Side-chain swaps in a nanobody against a Cyclobacterium sorting domain protein

A leucine in a β-strand lay at the heart of this site, offering the nanobody both a backbone to pair with and a side chain to lean on. The target was a secretion system C-terminal sorting domain-containing protein from Cyclobacterium. All structures and binding effects here were predicted by a model, not measured experimentally.

Target sequence: MKNILKSSAIAALMLVSLTSMAEEPSTSLTKGSEATSLVFKMNAPSQASSVSISDENGHTLFYEYVMDTDYSKLFNLKNLHSGTYHLNVNNEASTIVYSVAIKDKMVTSINKIESITPSVFEEEGQKVHLNLENKDLSKVNIKIQNEADAQFFGETLISQANIVKTFNFEKANKGNYTITVKDGKKVYQKNIHVN

Starting nanobody: QVQLVESGGGLVQAGGSLRLSCAASRRIPSNSAMAWFRQAPGKEREFVAKIKWSDGSTTYGDSVKGRFTISRDKGKNTVYLQMDSLKPEDTAVYYCAAELPVKPPYMPVYRIYWGQGTQVTVSS

Co-folded model of the target and the binder:
Amino acid sequence: MKNILKSSAIAALMLVSLTSMAEEPSTSLTKGSEATSLVFKMNAPSQASSVSISDENGHTLFYEYVMDTDYSKLFNLKNLHSGTYHLNVNNEASTIVYSVAIKDKMVTSINKIESITPSVFEEEGQKVHLNLENKDLSKVNIKIQNEADAQFFGETLISQANIVKTFNFEKANKGNYTITVKDGKKVYQKNIHVN
Amino acid sequence: QVQLVESGGGLVQAGGSLRLSCAASRRIPSNSAMAWFRQAPGKEREFVAKIKWSDGSTTYGDSVKGRFTISRDKGKNTVYLQMDSLKPEDTAVYYCAAELPVKPPYMPVYRIYWGQGTQVTVSS
Repeated sequence: MKNILKSSAIAALMLVSLTSMAEEPSTSLTKGSEATSLVFKMNAPSQASSVSISDENGHTLFYEYVMDTDYSKLFNLKNLHSGTYHLNVNNEASTIVYSVAIKDKMVTSINKIESITPSVFEEEGQKVHLNLENKDLSKVNIKIQNEADAQFFGETLISQANIVKTFNFEKANKGNYTITVKDGKKVYQKNIHVN
Repeated sequence: QVQLVESGGGLVQAGGSLRLSCAASRRIPSNSAMAWFRQAPGKEREFVAKIKWSDGSTTYGDSVKGRFTISRDKGKNTVYLQMDSLKPEDTAVYYCAAELPVKPPYMPVYRIYWGQGTQVTVSS
């Protein structure tokens, strides 16, 4: 919007600060040159992102913390068995998930699944607060894994309407961790880097 | 960091030929590949041709097989795309790509560097 609040001295408007804070990455995931290869492109916003690939059981097969504005990778899935895999793109504003199906050493489908703001996670130093309103009373699965796929926490919550948890990483080993919350059809993820 | 510079695009009549070139800003490692992709308006970027840097083996997309030839000059860090028997449906922006390996735990991963693209327009 070329005219929005250029003269910011006018008390009337609109949301000047919002445009700089709430940008979603532009992403694409397409088949590559081989039956099992994927080309991923991301033009990232001003915020750091993570890109990961997990199997249908939640095991992390690839993880990378991304600071660059342009990110492009080819992933060769030739050694993966048939099944469903997820390519996850996370930053503070959004989570984008691609579901990728492999059958008989071929990528058979690529579907984008978005789970976009509001964020259910809030960082406070080395603590992460989860606040999830589960008004449908769906089964909620929570897990925490590191980049080596070691699980540090797992819980299944049944028929709970408001889920409030705090995960404290102050004494966690140095490394990268991912909190994953599945709420029926929605997936929420938070990446934590422990120095 | 690899920068890629394409050249050779332009306007050509159907049945004609063009040769694209793409020069890399530094030496391409032997375990890498260079490739051409294309993107027509309103369509996803699609694979055209790939050449493995070490042995020169090639792969082509089905729509261009038999009409396009990818080749390389390792000394010049340059890949070429000879496009013959051009059709109006070959009209697109053609992108050069360099696919450099990274060290994944279980899955081969390549970093892709892209050129800016060069327009090819085939008139009927």

Numbering runs sequentially along each chain, without an antibody scheme. In the nanobody's CDR3 loop, Pro108, Tyr110 and Ile112 made backbone hydrogen bonds to target Asn76, Leu74 and Ser72, respectively. Every swap was in the nanobody, and each mutant was built from and compared with the best design so far, called the reference.

1. Asn31→Leu changed a CDR1 residue with no steady target contact, and Pro108→Asp replaced the proline resting on target Asn76. The modelled interface improved, making this the reference. Asp108 kept the backbone bond, while binder Pro104 and Tyr106 gained packing on target Phe62 and Leu61, though binder Arg111 now sat near the like-charged target Lys73. Removing the proline may have let the loop settle, but neither swap was tested alone.

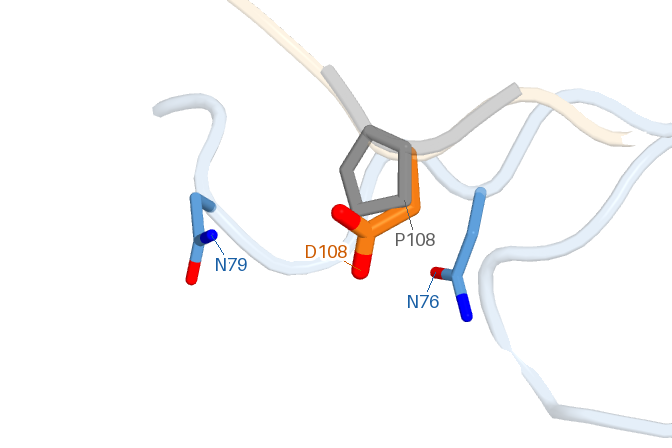
Pro108→Asp beside target Asn76 and Asn79, with the old side chain gray, the new one orange and target residues blue. Throughout, dashed lines are the polar contacts of just the one model drawn; some don't hold up in repeat predictions, and the text doesn't count them.

2. Lys50→Arg, Tyr106→Arg and Asp108→Ser altered a CDR2 lysine hydrogen-bonded to target Ser33, the tyrosine on target Leu61 and the partner of target Asn76. The mutant ranked far lower. Arg50 touched Ser33 without the hydrogen bond, Arg106 stayed on Leu61 and bonded to target Thr60's backbone, and Ser108 remained paired. The lost bond or the extra positive charge may have been responsible.

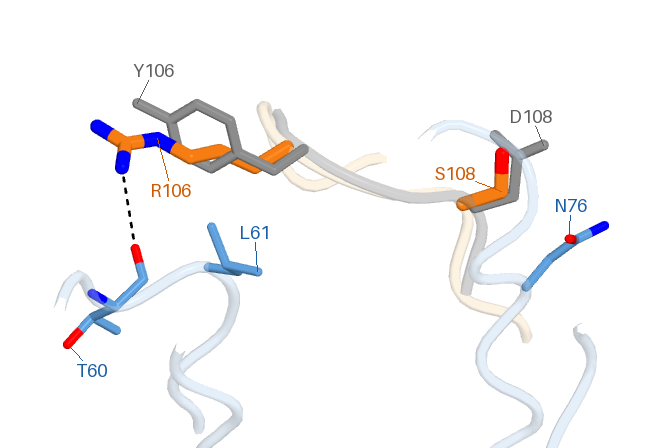
Asp108→Ser and Tyr106→Arg with target Thr60, Leu61 and Asn76.

3. Asp108→Glu lengthened the residue paired with target Asn76, and Val109→Phe enlarged one nestled among target Phe62, Lys73 and Phe75. This scored far below the reference. The nanobody could not be placed reliably, so crowding by the new ring was only a plausible guess.

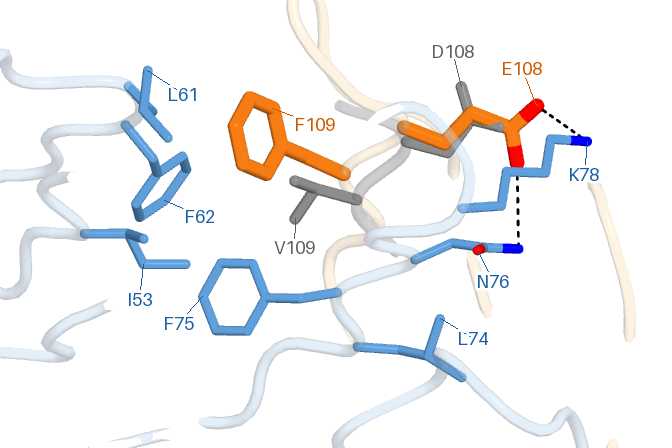
Val109→Phe and Asp108→Glu with target Phe62, Phe75, Asn76 and Lys78.

4. Glu99→Ile replaced a CDR3 residue grazing target Leu74, while Arg111→Gly removed a side chain lying against target Lys73 despite their like charges. The pair was predicted to diminish binding sharply. No dependable pose emerged. Glycine may have loosened the pairing strand and sacrificed packing, outweighing any relief from repulsion.

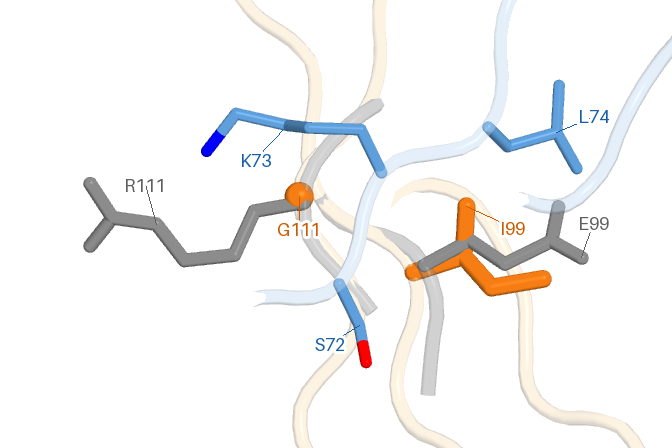
Arg111→Gly and Glu99→Ile with target Ser72, Lys73 and Leu74.

5. Ala33→Phe, Glu99→Leu and Met107→Leu came together. Ala33 in CDR1 had no steady contact, Glu99 grazed target Leu74, and Met107 lay against target Ile53, Leu61, Phe62, Phe75 and Leu77. The mutant ranked higher and became the reference. Leu107 met target Ile53, Leu61, Leu77 and Leu80, and binder Lys50 gained a salt bridge to target Glu34, while binder Arg45 stopped packing against target Lys41. Leucine probably suited this aliphatic patch, although the other swaps could have helped without adding contacts.

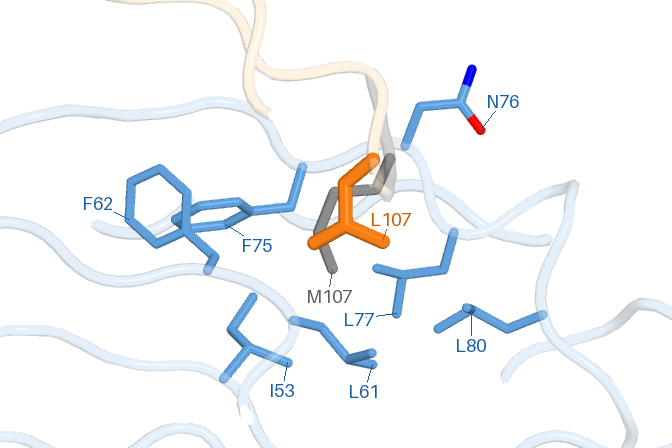
Met107→Leu among target Ile53, Leu61, Phe62, Phe75, Leu77 and Leu80.

6. Leu107→Glu and Tyr110→Arg put charges where the nanobody had covered that patch and target Leu74. The modelled interface deteriorated severely. There was no trustworthy pose to inspect, but burying charges against hydrocarbon is costly and was a likely cause.

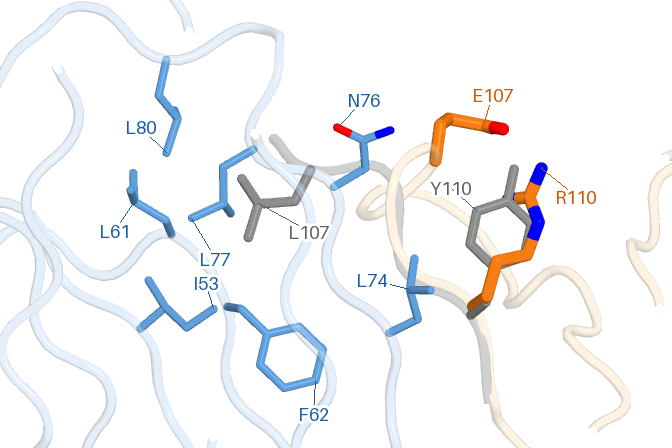
Tyr110→Arg and Leu107→Glu with target Ile53, Leu61, Leu74, Leu77 and Leu80.

7. Leu107→Tyr changed the residue on the aliphatic patch, and Asp108→Gln neutralized one that by now formed a salt bridge with target Lys78. The mutant scored below the reference. Tyr107 found no steady contact, and Gln108 held target Asn76 without the bridge. Binder Tyr106 picked up target Phe62 and Tyr63, apparently too little compensation.

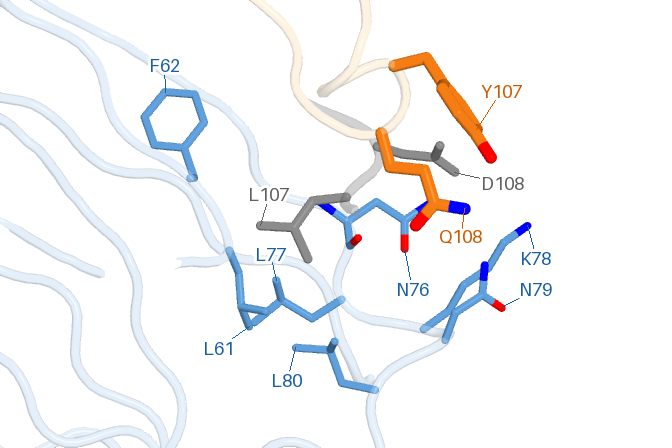
Asp108→Gln and Leu107→Tyr with target Leu61, Asn76, Leu77 and Lys78.

8. Leu99→Ile and Tyr110→His both concerned target Leu74, which Leu99 brushed and Tyr110 packed against and paired with. The result ranked lower. Both new residues packed on Leu74 and the backbone bond survived, but binder Arg111 lost its packing on target Lys73. The smaller, more polar histidine may have covered Leu74 less well, or the branched isoleucine may have shifted the loop.

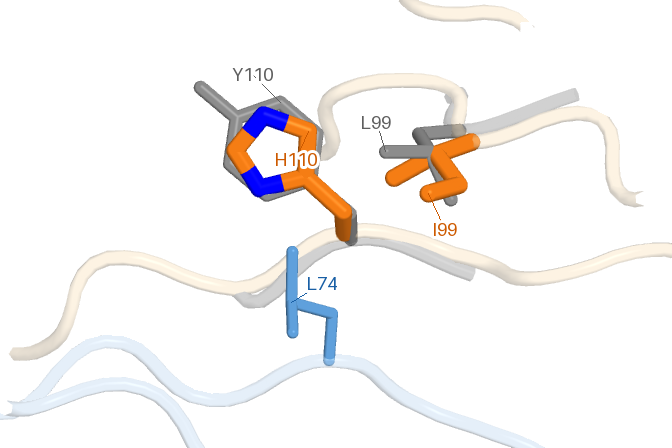
Tyr110→His and Leu99→Ile around target Leu74.

9. Leu100→Glu changed a CDR3 residue without steady contact, and Pro104→Gly removed a ring resting on target Phe62. The swaps were predicted to boost binding, and both entered the reference. Neither new residue touched the target steadily, so contacts did not explain the gain. A more relaxed loop was one possibility.

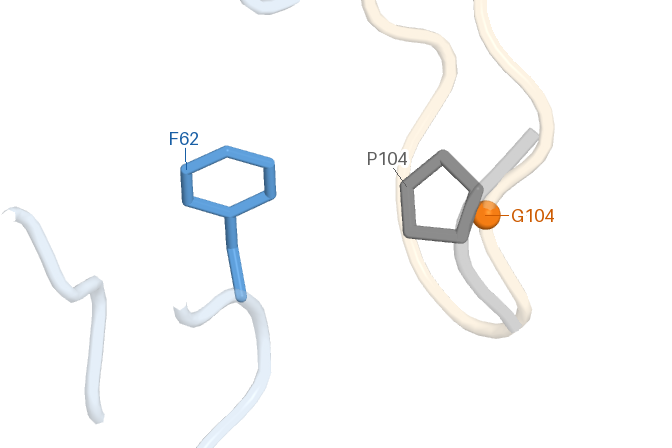
Pro104→Gly near target Phe62.

10. Ser32→Ala and Pro105→Tyr altered residues lacking steady contacts, while Tyr106→Gln removed the ring on target Leu61. The mutant ranked about level, and the reference stayed. Tyr105 reached target Phe62, whereas Gln106 only skimmed target Thr60 and Leu61, suggesting that one aromatic contact had been traded for another.

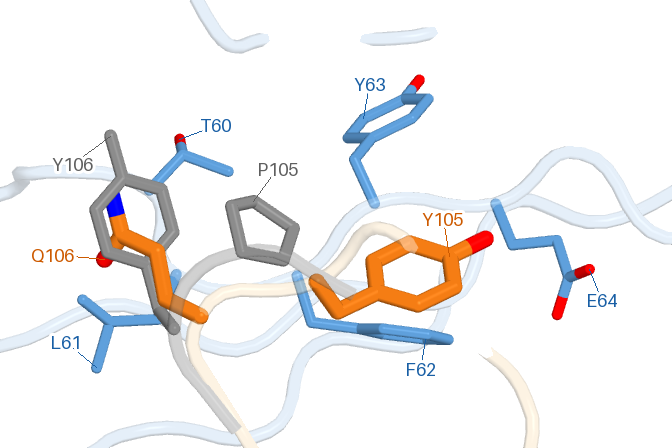
Tyr106→Gln and Pro105→Tyr along target Thr60 to Glu64.

11. Leu107→Ala shortened the side chain on the aliphatic patch, and Val109→Thr introduced a hydroxyl where valine met target Phe62, Lys73 and Phe75. Predicted binding diminished greatly. Ala107 merely brushed target Leu61, Asn76 and Leu77, and Thr109 lost Phe62. Reduced hydrophobic burial was the likely cause, though the two effects could not be separated.

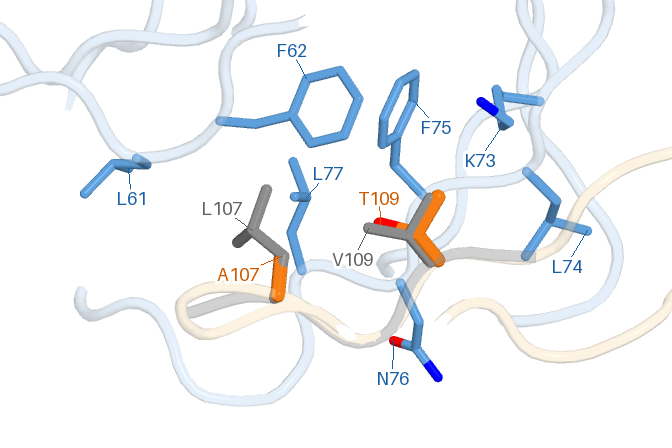
Leu107→Ala and Val109→Thr with target Leu61, Phe62, Lys73, Phe75 and Leu77.

12. Leu107→Tyr and Asp108→Gln recurred on the newer reference, again replacing the patch contact and the partner of target Lys78. This time the mutant ranked far lower. Tyr107 reached only target Leu61, which binder Tyr106 no longer packed against, and Gln108 kept just the backbone bond. Tyrosine seemed to fit the patch poorly, but the missing salt bridge may also have mattered.

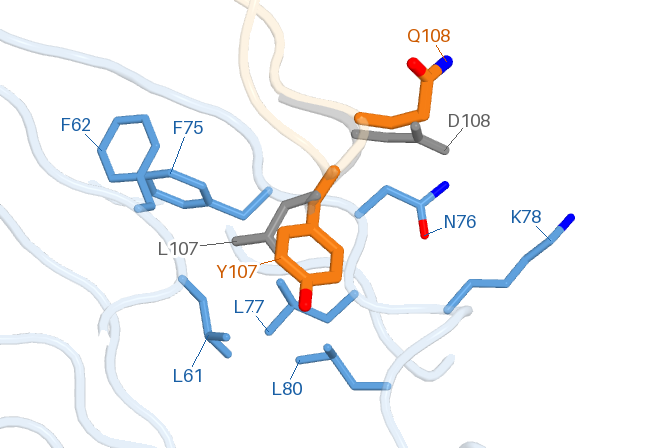
Leu107→Tyr and Asp108→Gln with target Leu61, Asn76, Lys78 and Leu80.

13. Pro105→Tyr and Tyr106→Gln were tried without the CDR1 swap; of the old pair, only Tyr106 had a steady contact, with target Leu61. The modelled interface was about as good as before, and neither swap was kept. Tyr105 lay on target Phe62 and hydrogen-bonded to target Tyr63's backbone, and binder Phe47 gained target Gly32. Gln106 lost contact, perhaps cancelling those gains.

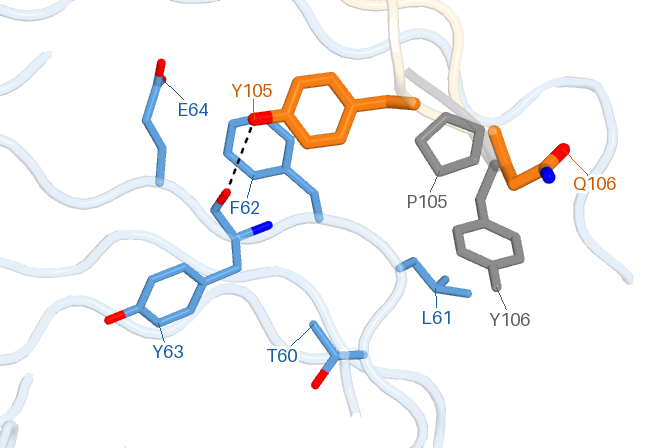
Pro105→Tyr and Tyr106→Gln beside target Leu61, Phe62 and Tyr63.

14. Gly56→Asp, at a CDR2 position without steady contact, joined Pro105→Tyr and Tyr106→Gln, again removing the ring on target Leu61. Predicted binding hardly moved, and the reference stood. Tyr105 engaged target Phe62 and Tyr63 as before, while Asp56 and Gln106 found no steady partner, so the added charge appeared to matter little.

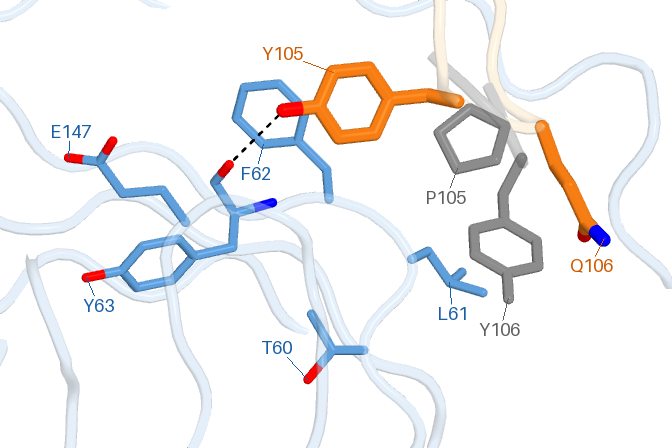
Pro105→Tyr and Tyr106→Gln with target Thr60 to Tyr63 and Glu147.

15. Tyr110→Phe and Ile112→Val trimmed two strand-pairing residues, the first packed on target Leu74 and the second on target Val39, Ser72, Lys73 and Leu74. The mutant scored on a par with the reference and was not adopted. Both backbone bonds persisted, and binder Trp114 took up the Val39 contact that Val112 lost. The tyrosine hydroxyl and the extra carbon looked dispensable.

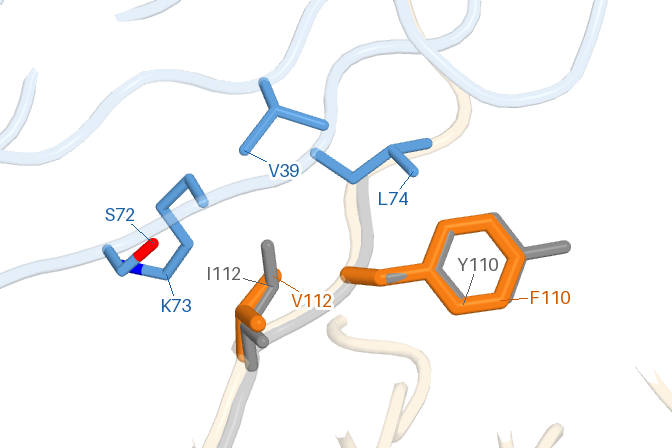
Ile112→Val and Tyr110→Phe with target Val39, Ser72, Lys73 and Leu74.

16. Leu99→Trp and Val102→Leu enlarged residues that lightly touched target Leu74 and Lys73, respectively. The modelled interface deteriorated badly. Both now packed on those partners, but binder Arg111 lost its packing on Lys73 and binder Ile112 its backbone bond to target Ser72. The added bulk probably pried that end of the strand away.

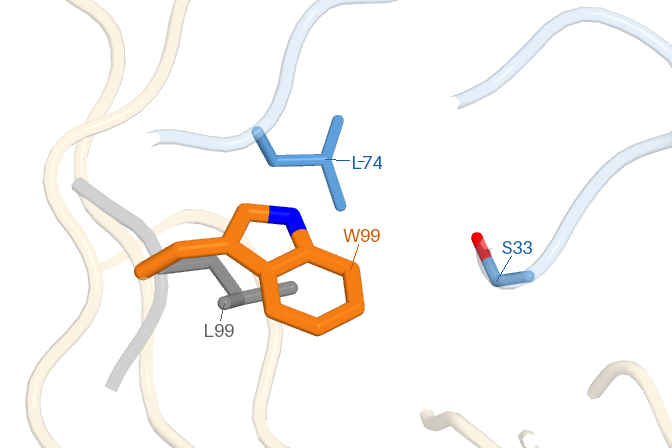
Leu99→Trp with target Ser33 and Leu74.

17. Leu99→Met changed the residue brushing target Leu74, and Leu107→Ser the one on the aliphatic patch. The mutant ranked lower. Met99 still only grazed Leu74, while Ser107 had no steady contact. Binder Val102 and Asp108 gained packing on target Lys73 and Asn76, which presumably could not make up for the vacated patch.

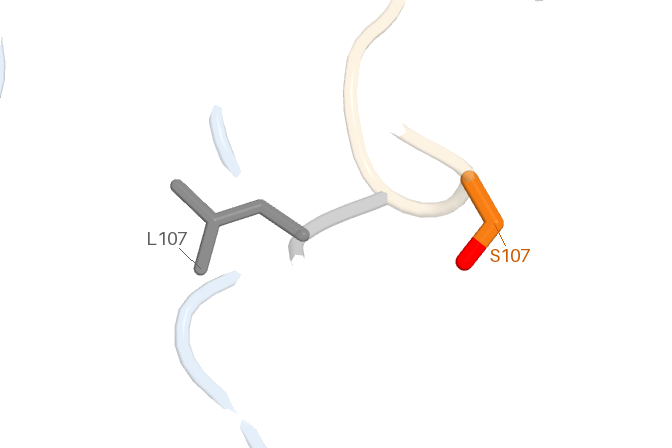
Leu107→Ser, with the old binder laid onto the new pose and no target residue near enough to draw.

The best design was mutant 9, carrying Asn31→Leu, Ala33→Phe, Glu99→Leu, Leu100→Glu, Pro104→Gly, Met107→Leu and Pro108→Asp. It ranked far above the start, and its interface was predicted with moderate confidence.

Final nanobody: QVQLVESGGGLVQAGGSLRLSCAASRRIPSLSFMAWFRQAPGKEREFVAKIKWSDGSTTYGDSVKGRFTISRDKGKNTVYLQMDSLKPEDTAVYYCAALEPVKGPYLDVYRIYWGQGTQVTVSS

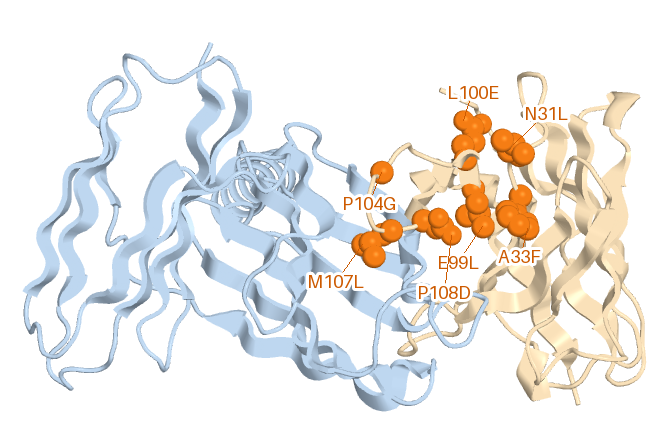
The final complex, with the target pale blue, the nanobody pale orange and side chains differing from the start as orange spheres.

The predictions favored a CDR3 whose positions 108, 110 and 112 paired with the target strand from Ser72 to Asn76. They preferred leucine at binder position 107 for the aliphatic patch, aspartate at 108 near target Lys78, and a compact valine at 109 against target Phe62 and Phe75. Tyrosine or phenylalanine served at 110, isoleucine or valine at 112, and a tyrosine at either 105 or 106. Binder Arg111 lay on target Lys73, binder Lys50 engaged target Ser33 and Glu34, and framework Phe37, Phe47 and Trp114 added packing.

Because swaps came in groups, the cautions were inferences: the predictions disfavored small, polar, charged or aromatic residues at binder position 107, bulk or polarity at 109, histidine or arginine at 110, glycine at 111, and enlarging 99 and 102 together at the expense of strand pairing.